# Mutating a minibinder against a bacterial O-methyltransferase

The target was a bacterial O-methyltransferase.

Target sequence: MQHLWDSVDTYLNNLFIEHDPVLDWVIREQETRGLPAIQISSLEGKLLQIIASAMKAKKVLEIGTLGGYSAILLARALPHDGKLITLEIDEVHANVATKAFTQSGLADKIELRLGAALETLPVLKSEGHVFDFIFIDADKENNAHYVKHALEMSHPGTLIIVDNVIRDGDVINHDSNSPMTQGVRRMNDYVKNEPRLSVTAIQTVGSKGYDGMSFMLVKG

Starting binder sequence: SIEEELEEAKKATKESIQALNKYIHKDVKDKKEKKELLKVLLILYDILFFIVEALKEVKKEEEQ

Backbone model:
């Protein structure tokens, strides 16, 4: 099945994904510096960009920057006065990302906050930030905490998207030894009982294997 | 030790980045000034990177 998924992704990429020298540079720089190649796919990034554009998002939070791939795609969907805040704990990831933001011409729209997300999120709340669109793509062990913080900095109509919530199917394994899978399961237990959220998830297959995303709409 | 001095330099550099970042995005309104300060911010991230790489080499040698 993986060969078929690769072939379909190649076909779709050739149709809908334009060459982007900055994003190509990000991928190469991540490889050069030994960073993991765990950024979203180009097609998944285009999906996020389309959604952000369709809802006319002006203020975006991202938890987990890596080399800046998704941050750049999301920032390109923003209007002139739009802003994106992205959180990254790793100094080497932040170095790649800030260079990428500069190369893309988006450095004035994208604010990187270096540090642990659980330390940075309360600071953002105290500064009075409220976001239209929130993308969570960091350590899965803390997903429930990230969603709780995201909800505190949201309004009715805010969309929260959490990546990597299927875990090659391991998400249904209540005895999983994976701290990341258990973190996703804890998030699911929290959000199923949170009346302010309308929640669903989709399964995805592609060049990155079998996984999926959760979509959470903050209700009025 | 060199490791301790590099850790102190890392912390100080991160604090400088945080302060400059907040100033740029909260207080700076002039587009030309903001662009120049973003260049300074990028330099600080490079310094941080080199400190982190130096720490990796020191720790790697100590593990041998």

All structures and outcomes here were computed, and none has been tested in the lab.

1. The K10R mutant was a keeper, predicted to bind better than the starting design. Lys10, on the binder's first helix, had formed a salt bridge with the target's Glu91, and arginine preserved it. Arginine's broader charged group may have met the carboxylate more favorably, though the contacts did not establish why it won. Binder Asn21 lost a hydrogen bond to the backbone of target Leu112. This mutant became the incumbent, the design to build on and beat.

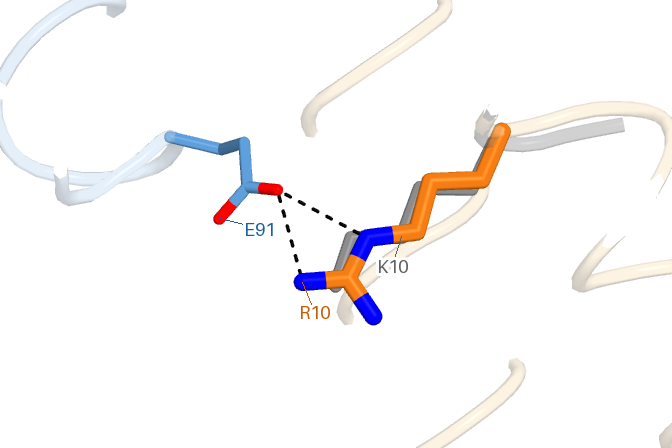
K10R beside target Glu91, with the old side chain in gray, the new one in orange and the target in blue. Here and below, any dashes link polar atoms that lie close in one sampled model; the text goes by what most predictions agree on, which may be fewer bonds.

2. The binder bearing L48G was predicted to stick worse than the incumbent. Leu48, on the binder's second helix, had rested against target Glu91, which glycine hardly reached, and binder Lys14 lost its salt bridge to that glutamate. New contacts with target Leu114 and Val92 apparently could not compensate, and glycine may also have loosened the helix. Leucine stayed.

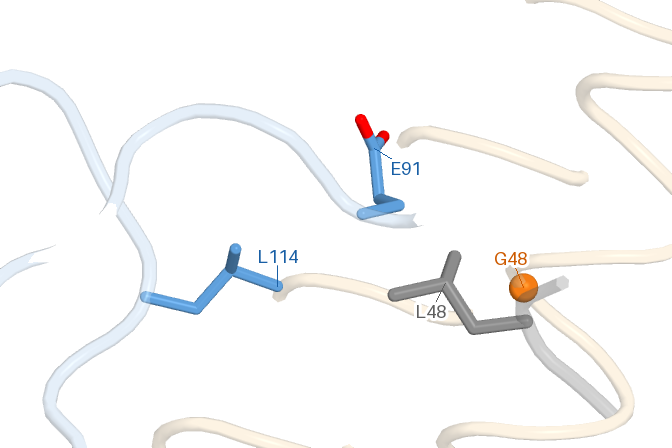
L48G with target Glu91 and Leu114.

3. The R10P mutant was expected to bind far more weakly than the incumbent. Proline gave up the salt bridge to target Glu91 and made no lasting contact of its own. Losing the charge, perhaps along with proline's tendency to distort helices, seemed to outweigh the contacts gained by binder Lys14, Asn21 and Tyr45.

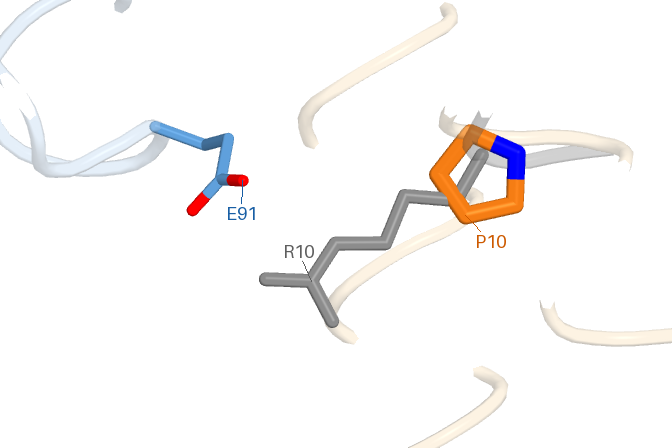
R10P with target Glu91.

4. With L38S, the binder ranked below the incumbent in predicted binding. Leu38, on its second helix, had nestled against target Ala107 and Asp108, whereas the small, polar serine found no consistent partner. Binder Tyr45 also traded its packing against target Leu112 for Asn95. This patch probably needed leucine's reach and nonpolar bulk.

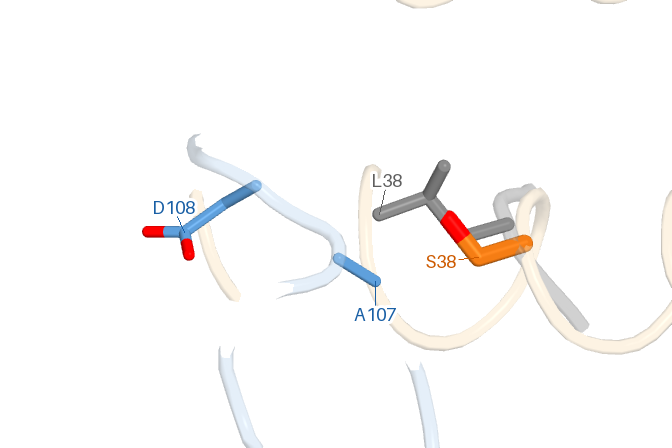
L38S with target Ala107 and Asp108.

5. Carrying L48R, the binder was predicted to attach far less firmly. Leucine had lain against target Glu91, so a positive charge might have looked attractive, but the mutant could not be placed reliably on the target. That left no contacts to explain the loss. Taken with the glycine result, it suggested that position 48 suited a medium-sized nonpolar side chain.

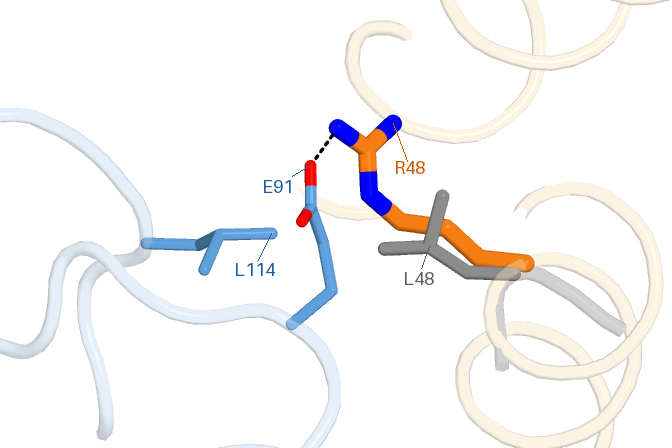
L48R with target Glu91 and Leu114.

6. The F49E mutant brought no predicted gain or loss. Phe49, on the binder's second helix, had covered target Arg33, Val92 and Asn95. Glutamate still touched Val92, while forming a salt bridge with Arg33 and a hydrogen bond with Asn95. Elsewhere, the first helix rearranged its contacts and binder Tyr45 lost some. Polar interactions seemed to roughly repay the lost packing, and the incumbent kept phenylalanine.

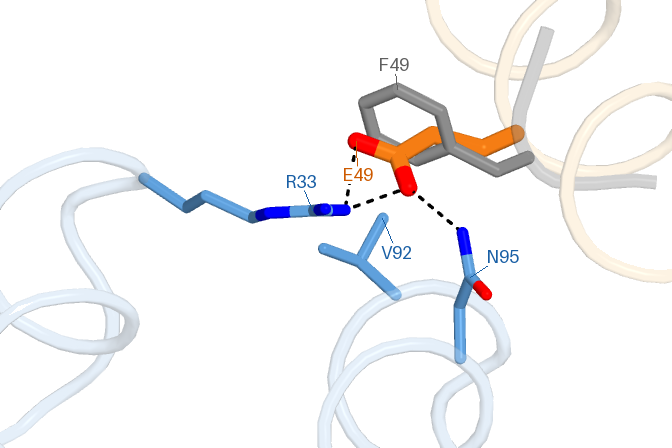
F49E with target Arg33, Val92 and Asn95.

7. The binder bearing L42V was modelled to stick about as well as the incumbent. Leu42, on its second helix, had leaned on target Thr98, Lys99 and Thr102, which the shorter valine only grazed. Binder Tyr45 picked up contact with target Leu114. Either that compensated or leucine's packing had mattered little. The mutation was not kept.

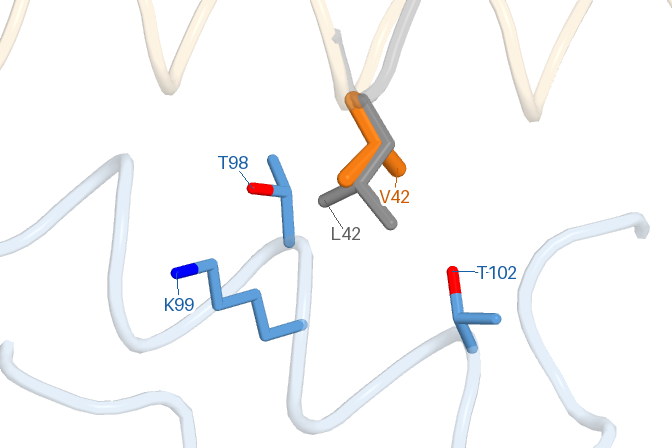
L42V with target Thr98, Lys99 and Thr102.

8. The L42P mutant was expected to bind about as tightly as the incumbent. Proline merely brushed target Thr98 and Thr102, and binder Tyr45 again reached target Leu114. Proline usually carries a cost inside a helix, and the contacts did not explain why it was tolerated here. Leucine remained.

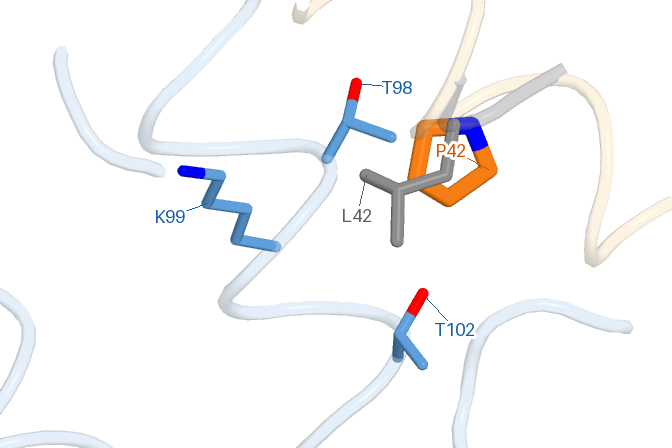
L42P with target Thr98, Lys99 and Thr102.

9. With N21H, predicted binding fell far below the incumbent's. Asn21, on the binder's first helix, had both touched and hydrogen-bonded to target Glu111. Histidine lay against target Glu111 and Leu112, but its hydrogen bond went to the Leu112 backbone. The bond to Glu111 may have been the more valuable one, or the ring may have fitted awkwardly against this strand.

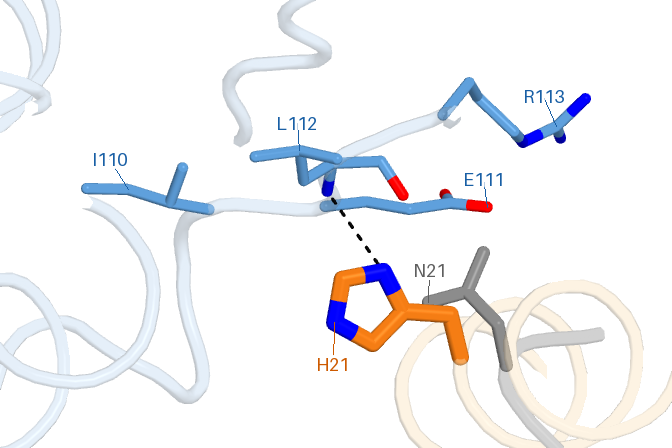
N21H with target Ile110, Glu111, Leu112 and Arg113.

10. Carrying Y45M, the binder was computed to attach less firmly. Tyr45, on its second helix, had spanned Ala94 and Thr98 on a target helix and Leu112 on a target strand. Methionine kept the helix contacts, including a backbone hydrogen bond with target Asn95, but missed Leu112. Binder Asn21 also left target Glu111 for the Leu112 backbone. The aromatic ring plausibly helped seat the binder across both surfaces.

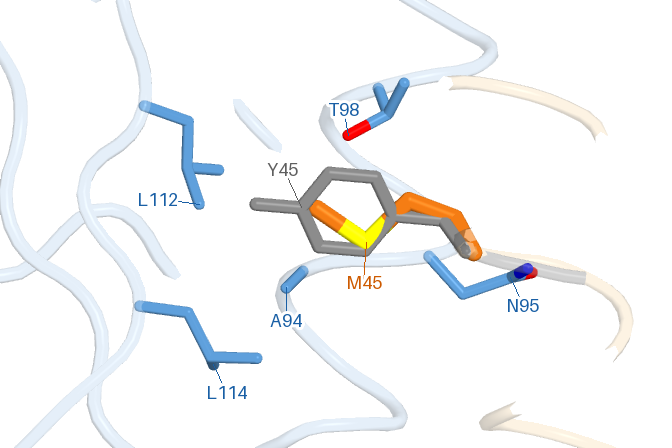
Y45M with target Ala94, Asn95, Thr98, Leu112 and Leu114.

11. The R10F mutant was one to drop, with far worse predicted binding. Phenylalanine touched target Glu91 but could not pair with its charge, and binder Lys14 lost its salt bridge there too. Since phenylalanine fits a helix much better than proline does, the missing positive charge became the likeliest common cause of both setbacks at position 10.

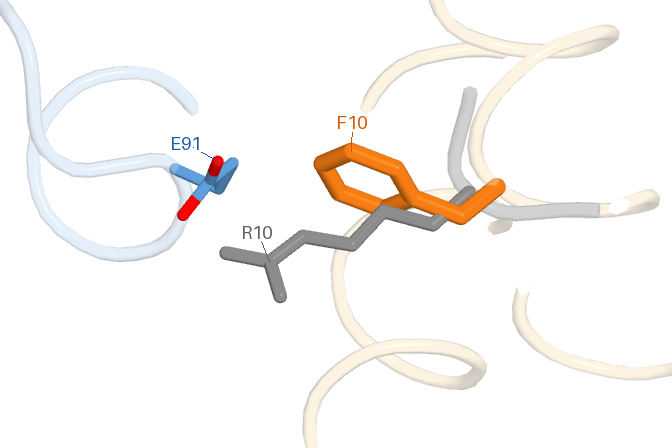
R10F with target Glu91.

12. The binder bearing H25D was predicted to stick far worse than the incumbent. His25, on its first helix, had sat against target Glu111. Aspartate put a negative charge near both Glu111 and Glu127 of the target, and binder Asn21 lost its hydrogen bond to Glu111. Repulsion from this acidic patch was a probable contributor.

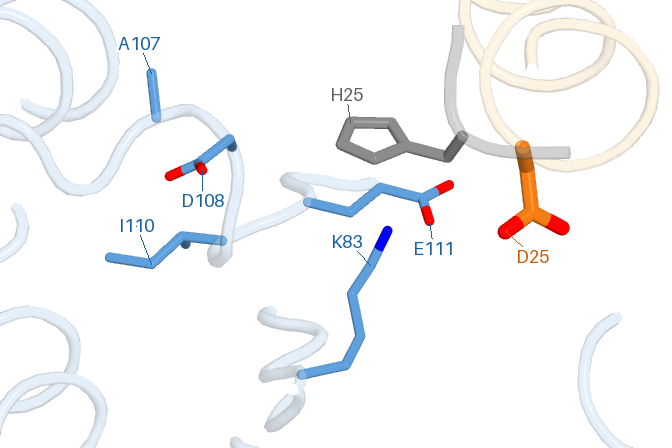
H25D with target Lys83, Ala107, Asp108, Ile110 and Glu111.

13. The L42T mutant was expected to hold on about as tightly as the incumbent. Threonine replaced leucine's packing with a hydrogen bond to target Thr102, while binder Tyr45 once more gained contact with target Leu114. With valine, proline and threonine all tolerated, position 42 looked permissive, but none displaced leucine.

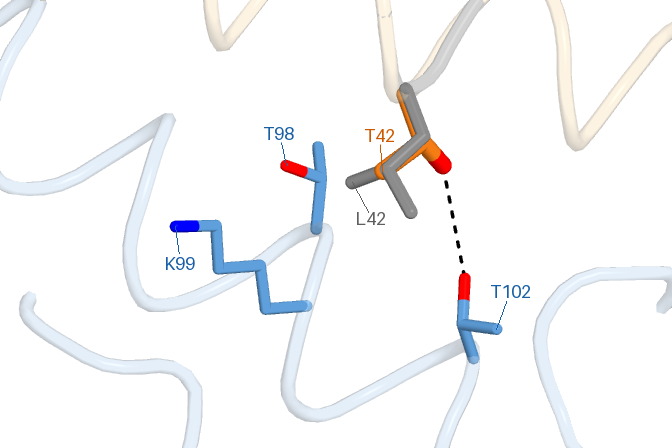
L42T with target Thr98, Lys99 and Thr102.

14. With K34W, the binder ranked far below the incumbent in predicted binding. Lys34, on its second helix, had pressed against target Asp108 while lying near the like charge of target Lys83. Removing that repulsion might have helped, yet no trustworthy arrangement of the complex emerged. Tryptophan may have been too bulky, although there were no reliable contacts to confirm it.

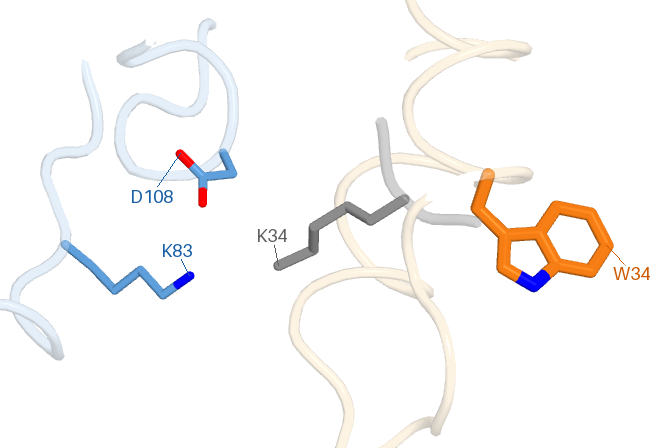
K34W, overlaid on the incumbent's pose, with target Lys83 and Asp108.

15. Carrying H25F, the binder was predicted to attach more firmly. Where histidine had touched only target Glu111, phenylalanine lay across both Ile110 and Glu111. The larger, nonpolar ring probably covered this stretch of strand better, without bringing a negative charge near the glutamates. H25F joined K10R in the new incumbent.

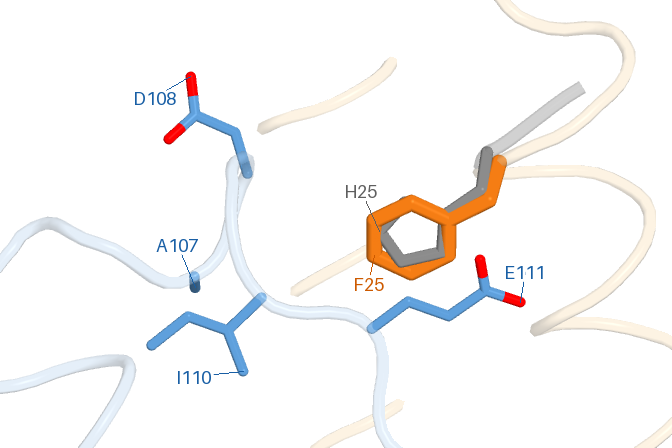
H25F with target Ala107, Asp108, Ile110 and Glu111.

16. The K39E mutant made no real difference to predicted binding. Neither lysine nor glutamate at this spot on the binder's second helix stayed in touch with the target, which probably explained why reversing the charge mattered so little. The incumbent kept lysine.

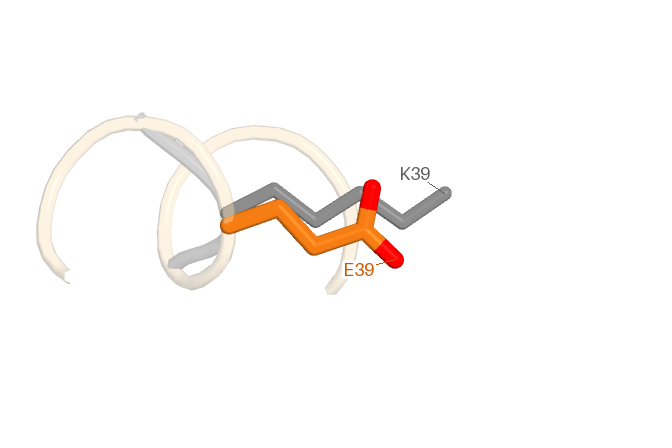
K39E, with no target residue near enough to be drawn.

17. The binder bearing F25K was modelled to stick far worse than the incumbent. Lysine gave up the ring's packing against target Ile110 and only skimmed Glu111, forming no salt bridge despite the opposite charges. Hydrogen bonds also disappeared between binder Asn21 and target Glu111, and between binder Lys34 and the backbone of target Asp108. With both aspartate and lysine faring badly, position 25 seemed to reward ring packing over charge.

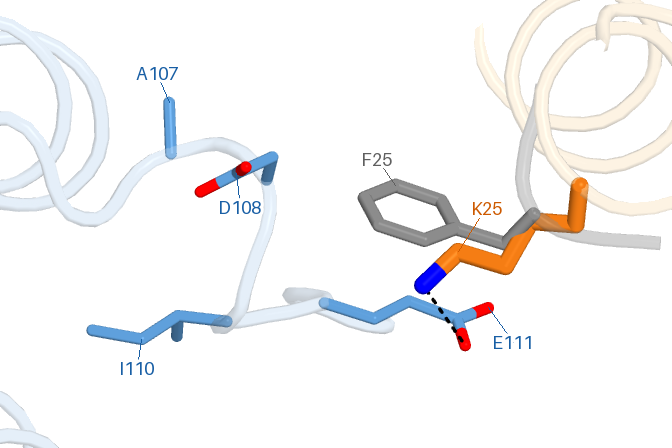
F25K with target Ala107, Asp108, Ile110 and Glu111.

The best design overall was K10R/H25F, which had a confidently modelled interface and was predicted to bind better than the starting design.

Final binder sequence: SIEEELEEARKATKESIQALNKYIFKDVKDKKEKKELLKVLLILYDILFFIVEALKEVKKEEEQ

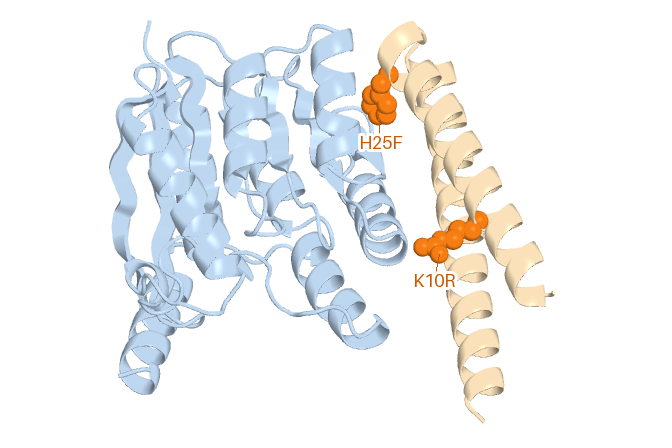
The final complex, with the target in pale blue, the binder in pale orange and the K10R/H25F side chains as orange spheres.

The predictions favored a binder that engaged both the target helix bearing Glu91 and the strand running from Ile110 to Leu114. Near Glu91, they favored a positive charge at binder position 10, preferably arginine, supported by the binder's Lys14 and Leu48. Along the strand, they favored a compact hydrogen-bonding asparagine at binder position 21 and a nonpolar aromatic ring at 25. On the binder's second helix, the preferred residues were tyrosine at 45 to span helix and strand, leucine at 38 against the target's Ala107 and Asp108 loop, and lysine over tryptophan at 34.

Binder positions 39 and 42 accepted every replacement tried, and 49 took either phenylalanine or glutamate. The binder's Lys14, Asp46 and Val52 were never mutated, so their importance remained untested, though Asp46 paired with target Asn95 and Lys99 and the others met target Glu91.

The changes to avoid, by these predictions, were removing the binder's charge at 10, putting histidine at 21 or either charge at 25, placing tryptophan at 34, shrinking the leucines at 38 and 48, introducing arginine at 48, and giving up the ring at 45. A nearby opposite charge on the target was not enough reason to replace a well-packed nonpolar side chain.